# A nanobody against a gammaproteobacterial DNA methylase

A phenylalanine closes the target sequence, at the tip of a short hydrophobic tail that follows a glutamate. The target is a DNA methylase from Gammaproteobacteria, possibly just one domain of it, and the binder is a nanobody. Every complex here is a model, and every binding outcome is computed from such models rather than measured.

Target: MGKNITAQELGIDLVQGGEGALFKWLLASFLMGKRIRAQAAVQTYQVIVDRHGRDTPGKLAACSSQELVRMLGEGGYARYDESTAVRLLALANKLMDEYGGTVSAMSAASADRREFEKRLRDFNGIGPKTAEIFMAEAGEVLF

Starting nanobody: DVQLVESGGGLVQPGGSLRLSCAASESTLRGRSMAWYRQGPGEQRELVAVIFYFGLTFYADSVKGRFTISRDNAKNMVYLLMSNLRPEDTAVYYCNRRNAEPWGQGTQVTVSS

Co-folded model of the target and the binder:
């Protein structure tokens, strides 16, 4: 069955896990929204979050581009690794700069789901697929 | 099935306080952000405060520092504590999930000397 990996399958509790869970799901959705194998996206998420502890925007933004490229390689996310590393840093920094580092603040600033999805797609590298993946599980938590 | 019952409104003097309550079913509340809205005379309904199931809160600028939203998930209740009330806070207050219908009857808050 060719299906998107769920937040539950990654151990992300969107109901009880708070902002930490929301950011983790955003990161996972970003990785899964590319045209790469689901296995590589999942493994890379686990490398970044579980192995290297980069589970907040601040911790992710503290990485150098080279560190992120190495983590992407550890997860088998070798295709587009340099551009992905740049976009991950940009995602974390934009979230901190514009929304105080939280997805929930972006939701609160948005009048509805449509406006939130527009804000989400303003992030470099977040296209319609990434937004679809994210909102499928986070939408009801946020709205 | 969505049922929302707001209560606790009334007439208060400027500077006064009120605590609004919202009773809802567990199925309405579980996993959902909840919000208080208000609608003044001749105005559109506006968002006042949001509370996420996990407890984070956000407020409209006009009420920040004066209002506190809270929830008791075990009792299926959402609250709005309003302090330092002003005449412009006069409105019918509604509790709901975000961007959802139906709306309850609301509870009237009137701030007048």
């Amino acid at each position: 069955m060719g299906k998107n990996i769920t937040a539950q399958e990654l151990g992300i509790d969107l109901v009880q896990g708070g902002e930490g869970a929301l950011f983790k799901w955003l990161l996972a959705s970003f990785l899964m929204g590319k045209r790469i194998r689901a296995q590589a996206a999942v493994q890379t998420y686990q490398v970044i979050v579980d192995r290297h502890g980069r589970d907040t925007p601040g911790k992710l933004a503290a990485c150098s581009s080279q560190e992120l490229v190495r983590m992407l390689g550890e997860g088998g996310y070798a295709r587009y690794d340099e551009s992905t590393a740049v976009r991950l840093l940009a995602l974390a920094n934009k979230l901190m700069d514009e929304y105080g580092g939280t997805v929930s603040a972006m939701s609160a600033a948005s009048a509805d789901r449509r406006e939130f999805e527009k804000r989400l797609r303003d992030f470099n590298g977040i296209g319609p697929k990434t937004a679809e993946i994210f909102m499928a599980e986070a939408g009801e938590v946020l709205f | 099935d969505v049922q929302l019952v707001e209560s606790g409104g009334g007439l208060v003097q400027p500077g006064g306080s009120l605590r609004l309550s919202c009773a809802a079913s567990e199925s309405t509340l579980r996993g959902r952000s909840m919000a208080w809205y208000r609608q003044g005379p001749g105005e559109q309904r506006e968002l006042v405060a949001v509370i996420f199931y996990f407890g984070l809160t956000f407020y409209a600028d006009s009420v920040k520092g004066r209002f506190t939203i809270s929830r008791d998930n075990a009792k299926n209740m959402v609250y709005l504590l309003m302090s330092n009330l002003r005449p412009e806070d006069t409105a019918v207050y509604y509790c709901n999930r975000r961007n959802a219908e139906p709306w309850g009857q609301g509870t009237q808050v009137t701030v007048s000397s």

Numbering runs sequentially along each chain, without an antibody numbering scheme. The nanobody's CDR3 meets that terminal phenylalanine, F143, through R98, which also hydrogen-bonds to the target's S107 and S110. In CDR1, R32 forms a salt bridge with the target's E140. CDR2 brings the aromatic residues F52, Y53, F54 and F58 against neighbouring helices and a loop.

Each design mutates the parent, meaning the best nanobody so far, and is compared with it.

## Y to F at position 53

Changing Y to F at position 53 gives a poorer predicted binder. In the parent, this CDR2 tyrosine rests against V15 in a target loop; without its hydroxyl, the nanobody has no reliable modelled pose. The hydroxyl has no identified partner, so the contacts leave the loss unexplained.

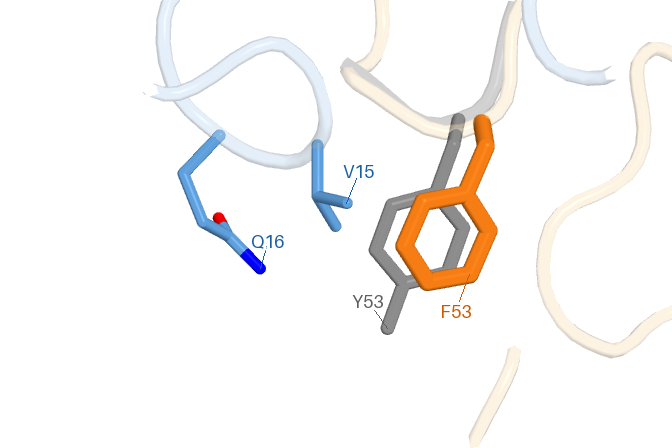
Y to F at position 53, with the old side chain in gray, the new one in orange and the target's V15 and Q16 in blue. Throughout, dashed lines are the polar contacts of just the one model drawn; the text counts only contacts that most of the models share.

## F to V at position 54, F to N at position 58

With F to V at position 54 and F to N at position 58, the design is less likely to bind, by the model. The parent's F54 covers the target's G18 and L22, while F58 lies along the helix bearing S104, A105 and A108. The variant cannot be placed with confidence. Such small target residues leave room for broad rings, and losing either or both may be costly.

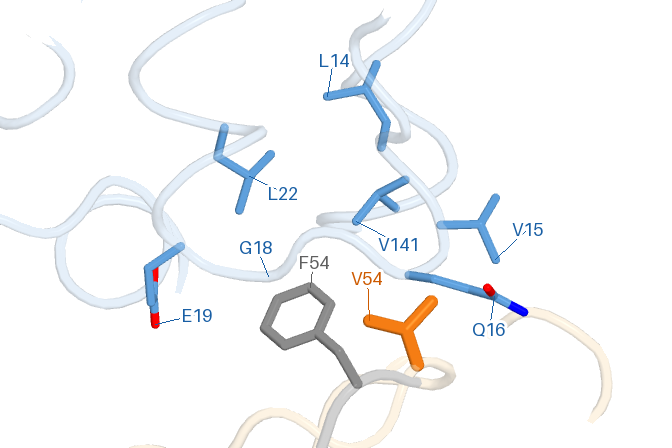
F to V at position 54, near the target's G18, E19 and L22.

## R to K at position 32, F to M at position 52

Pairing R to K at position 32 with F to M at position 52 yields a poorer predicted binder. Originally, R32 pairs with the target's E140, and F52 sits against its S104 and L142. Lysine keeps the charge and methionine the hydrophobicity, but neither keeps the flat shape. The pose becomes uncertain, and the two effects cannot be separated here.

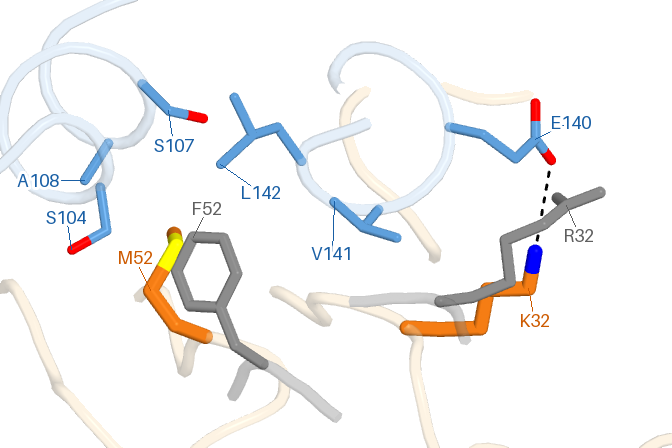
R to K at position 32 and F to M at position 52, with the target's S104, E140 and L142.

## S to D at position 33, F to G at position 52

The design carrying S to D at position 33 and F to G at position 52 is less likely to bind, by the model. The parent's S33, in CDR1, hydrogen-bonds to the backbone of the target's L142, beside F52. No dependable pose emerges. Aspartate brings charge to a hydrophobic tail and glycine removes the ring entirely, and either could do harm.

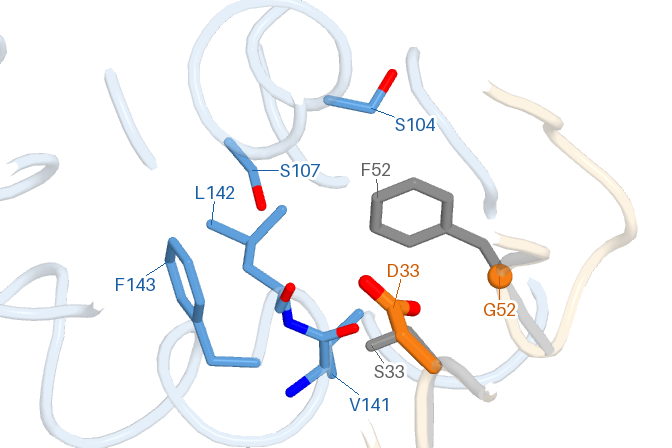
S to D at position 33 and F to G at position 52, laid onto the parent's pose beside the target's S104 and L142.

## G to T at position 31

A poorer predicted binder results from G to T at position 31. This CDR1 glycine only grazes the target's V15, E140 and V141, yet threonine leaves the pose in doubt. A side chain may crowd the spot, or the loop may need glycine's backbone freedom.

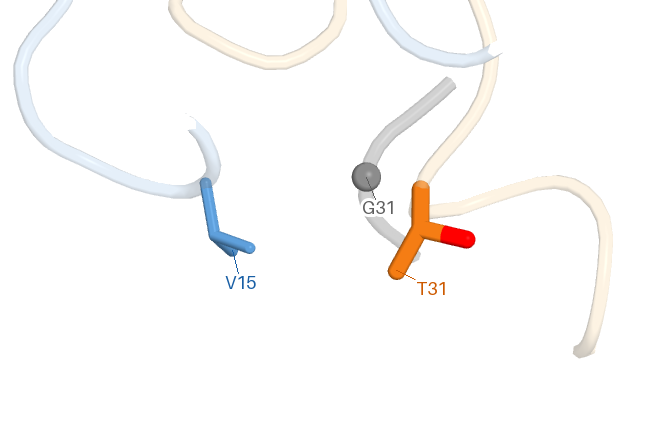
G to T at position 31, next to the target's V15.

## F to M at position 52

On its own, F to M at position 52 makes the nanobody less likely to bind, by the model. The ring's fit against the target's S104 and L142 gives way to an unsettled pose. A flexible chain apparently cannot replace it, which could account for the earlier double mutant without implicating lysine.

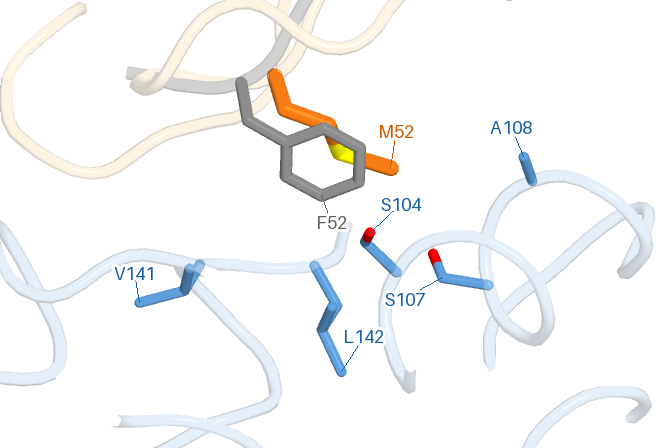
F to M at position 52, among the target's S104, S107 and L142.

## F to W at position 54, L to S at position 56

Together, F to W at position 54 and L to S at position 56 produce a far better predicted binder. The tryptophan keeps the contacts with the target's G18 and L22, extends to V141, and both leans on and hydrogen-bonds to E19. Nearby in CDR2, L56 only skims the target's E19 and S104, whereas serine also hydrogen-bonds to E19. Donors plausibly suit this carboxylate better than a leucine does, though the credit belongs to the pair. This design becomes the parent.

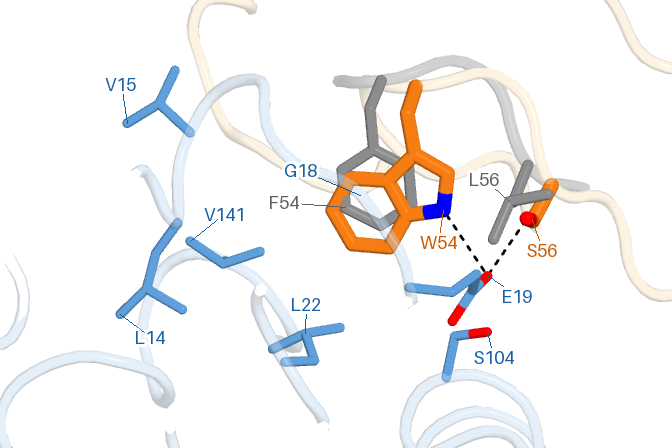
F to W at position 54 and L to S at position 56, around the target's E19, L22 and V141.

## Y to F at position 53, N to T at position 99

Combining Y to F at position 53 with N to T at position 99 leaves the design much less likely to bind, by the model. The binder's residue 53 still meets the target's V15, and residue 99, in CDR3, still meets D112, but F52 loses a contact with the target's S107. So small a change hardly explains the drop. The earlier result at position 53 casts suspicion on the missing hydroxyl.

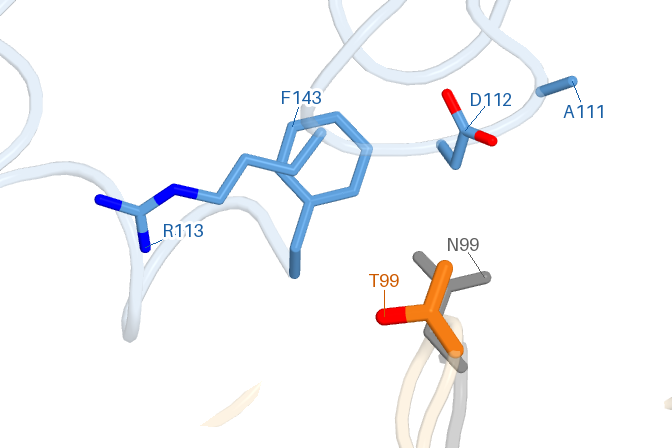
N to T at position 99, near the target's A111 and D112.

## S to M at position 33, W to R at position 54

S to M at position 33 plus W to R at position 54 gives a far poorer predicted binder. In the parent, S33 bonds to the target's L142 backbone and W54 spans G18, E19, L22 and V141; the variant finds no convincing pose. Methionine may be too bulky beside the tail, and arginine may suit the hydrophobic patch badly despite the nearby glutamate.

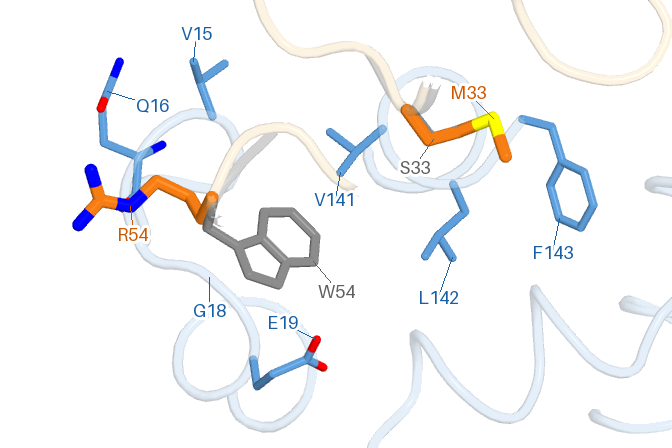
S to M at position 33 and W to R at position 54, with the target's E19, V141 and L142.

## F to L at position 52

After F to L at position 52, the nanobody is much less likely to bind, by the model. The parent's ring lies against the target's S104, S107 and L142, while leucine supports no trustworthy placement. As with methionine, hydrophobicity alone seems insufficient.

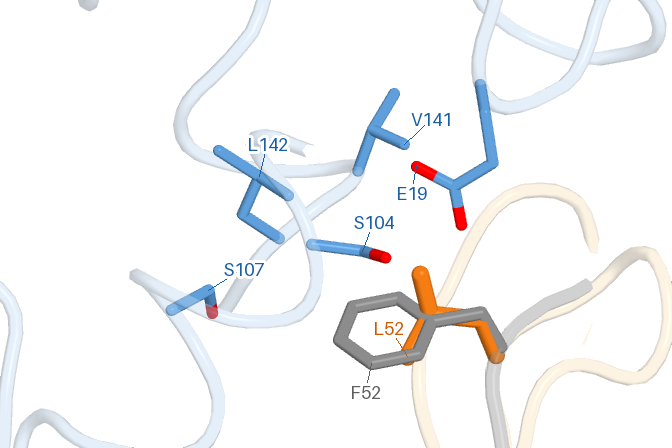
F to L at position 52, beside the target's S104, S107 and L142.

## F to H at position 52

The mutation F to H at position 52 makes a far poorer predicted binder. Histidine offers the target's S104, S107 and L142 another flat ring, but a smaller, polar one, and the pose is again unresolved. The site appears to need size and nonpolar character as well as flatness.

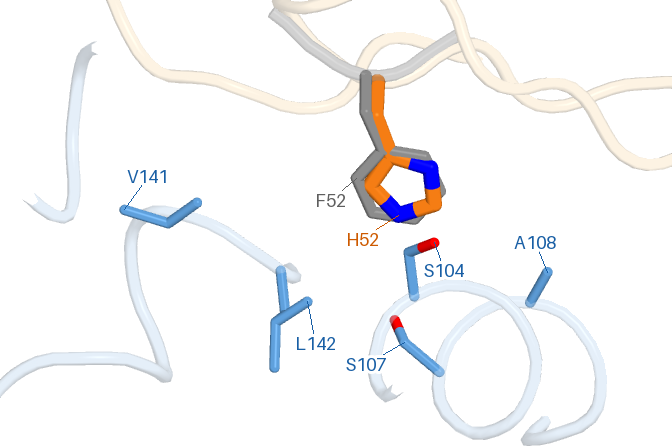
F to H at position 52, facing the target's S104, S107 and L142.

## S to A at position 33

With S to A at position 33, the design is much more likely to bind, by the model. The hydrogen bond to the target's L142 backbone disappears, and alanine only brushes E140, V141 and L142. The contacts do not explain the gain, but a hydroxyl pays a price for leaving water, and a methyl group may sit more easily by this hydrophobic tail. The alanine is carried forward.

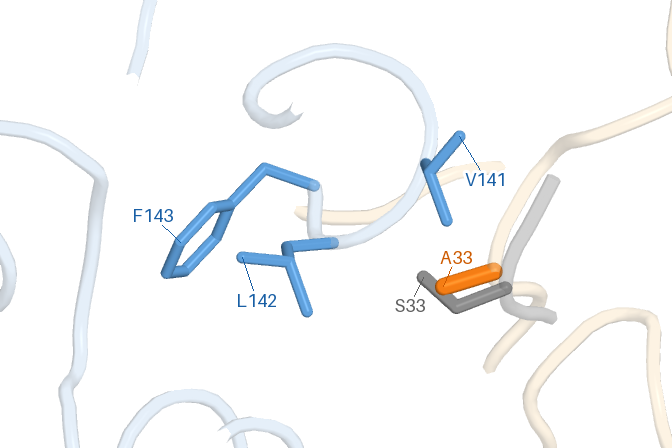
S to A at position 33, by the target's V141, L142 and F143.

## N to T at position 99

Alone, N to T at position 99 gives a predicted binder about equal to the parent. In the current parent, the asparagine hydrogen-bonds to the backbone of the target's A111, whereas threonine makes no lasting contact. That bond seems dispensable, which points further toward position 53 in the earlier pairing. The parent stays.

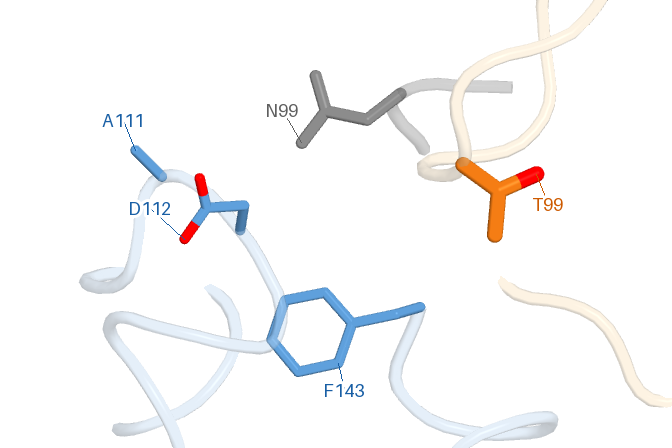
N to T at position 99, with the target's A111, D112 and F143.

## R to D at position 30

Changing R to D at position 30 leaves the nanobody about as likely to bind, by the model. This CDR1 arginine lightly touches the target's V15 and Q16, and aspartate has no consistent partner. Tolerance of a charge reversal suggests a peripheral position. The arginine is retained.

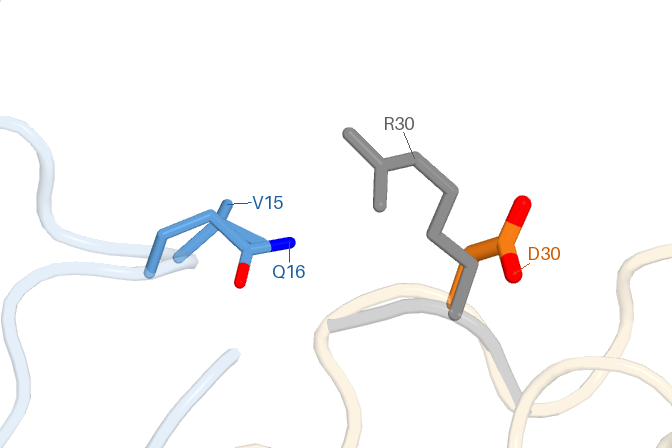
R to D at position 30, near the target's V15 and Q16.

## G to L at position 31, F to Y at position 58

G to L at position 31 with F to Y at position 58 yields a poorer predicted binder. Leucine presses against the target's V15 and E140, which glycine only grazes. Where the parent's F58 meets the target's A108, tyrosine also reaches S104 and A105 and hydrogen-bonds to T102, S104 and the A105 backbone. However, the binder's R32 no longer lies against E140. Crowding from position 31 may outweigh the added bonds, consistent with the threonine result, though neither mutation is isolated.

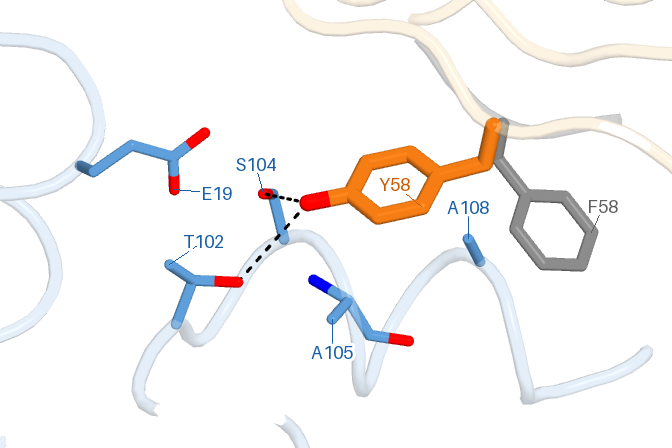
F to Y at position 58, along the target's T102, S104, A105 and A108.

## F to I at position 52, W to R at position 54

The design with F to I at position 52 and W to R at position 54 is far less likely to bind, by the model. Isoleucine keeps the target's S104 and L142 but loses S107. Arginine abandons G18, E19, L22 and V141 to lean on and hydrogen-bond to Q16. The binder's F58 gains the target's A109, which evidently does not make up for the lost rings.

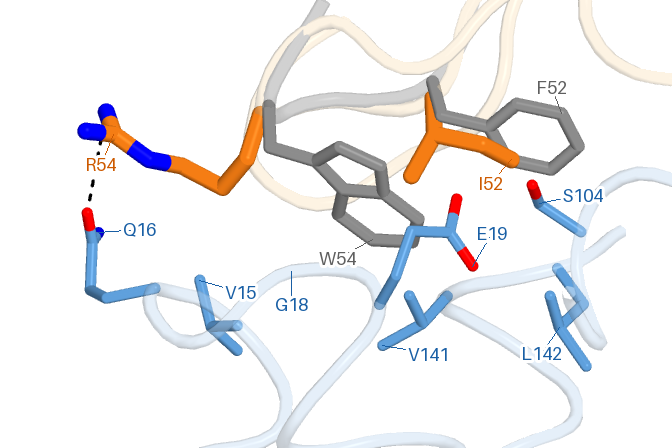
F to I at position 52 and W to R at position 54, with the target's Q16, E19, S104 and L142.

## T to A at position 57

A better predicted binder follows from T to A at position 57. Neither residue makes steady contact with the target, so the interface offers no direct explanation. Lying between the binder's S56 and F58, alanine may help CDR2 position them. This design becomes the parent.

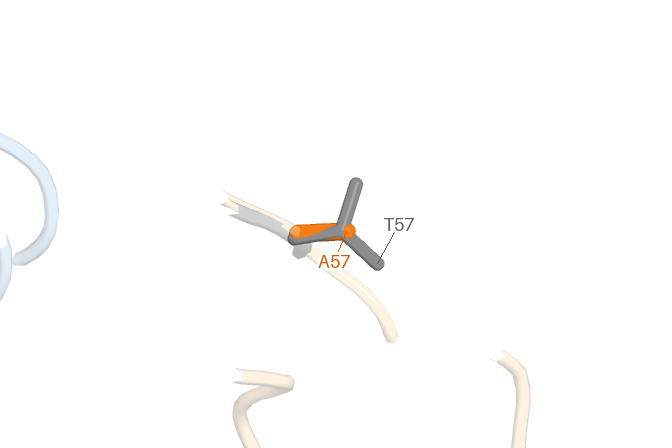
T to A at position 57, with no target residue close enough to draw.

## W to F at position 54

Reverting W to F at position 54 leaves the design about as likely to bind, by the model. Phenylalanine keeps the target's G18, E19 and L22, trades V141 for S104, and gives up the hydrogen bond to E19. Either ring thus seems adequate here, hinting that S56 contributes to the earlier joint gain. The parent keeps its tryptophan.

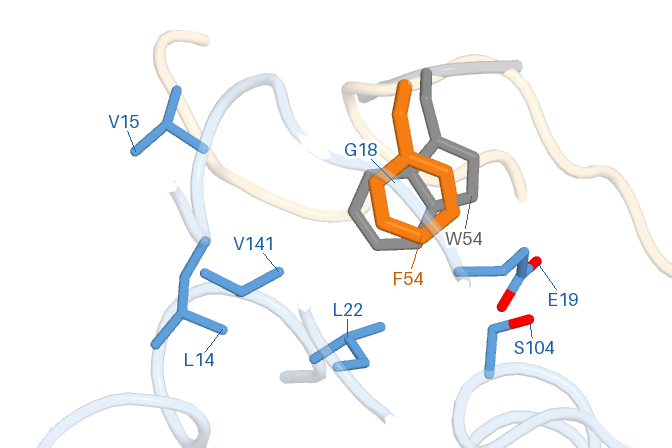
W to F at position 54, against the target's G18, E19, L22 and S104.

## The resulting nanobody

The best design carries S to A at position 33, F to W at position 54, L to S at position 56 and T to A at position 57. It is a far better predicted binder than the starting nanobody, with a confidently modelled interface.

Final nanobody: DVQLVESGGGLVQPGGSLRLSCAASESTLRGRAMAWYRQGPGEQRELVAVIFYWGSAFYADSVKGRFTISRDNAKNMVYLLMSNLRPEDTAVYYCNRRNAEPWGQGTQVTVSS

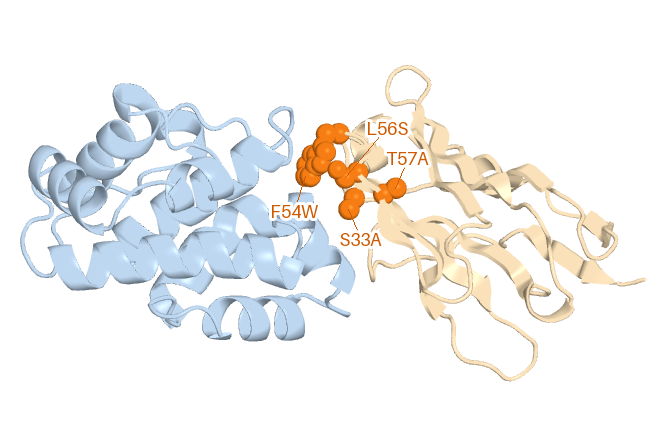
The whole final complex, with the target in pale blue, the binder in pale orange and side chains that differ from the start as orange spheres.

## What this target wants from a binder

The predictions favor an aromatic CDR2. The binder needs phenylalanine at 52 against the target's S104, S107 and L142, tyrosine at 53 beside V15, and tryptophan or phenylalanine at 54 over G18, E19 and L22. Its F58 lies along the helix from S104 to A108, though that ring is never tested alone.

Polar contacts surround these rings. The binder's S56 hydrogen-bonds to the target's E19, and R32 forms a salt bridge with E140. R98, never mutated, rests on F143 and bonds to S107 and the backbones of S107, S110 and L142. Elsewhere the models prefer small residues, with glycine at 31 and alanine at 33 and 57, while 30 and 99 tolerate the changes tried.

The predictions argue against aliphatic or polar replacements at 52, removing the hydroxyl at 53 and adding bulk at 31. Arginine at 54 and aspartate or methionine at 33 are also suspect, although they appear only alongside other mutations. Extra hydrogen bonds are no guarantee of a better predicted binder.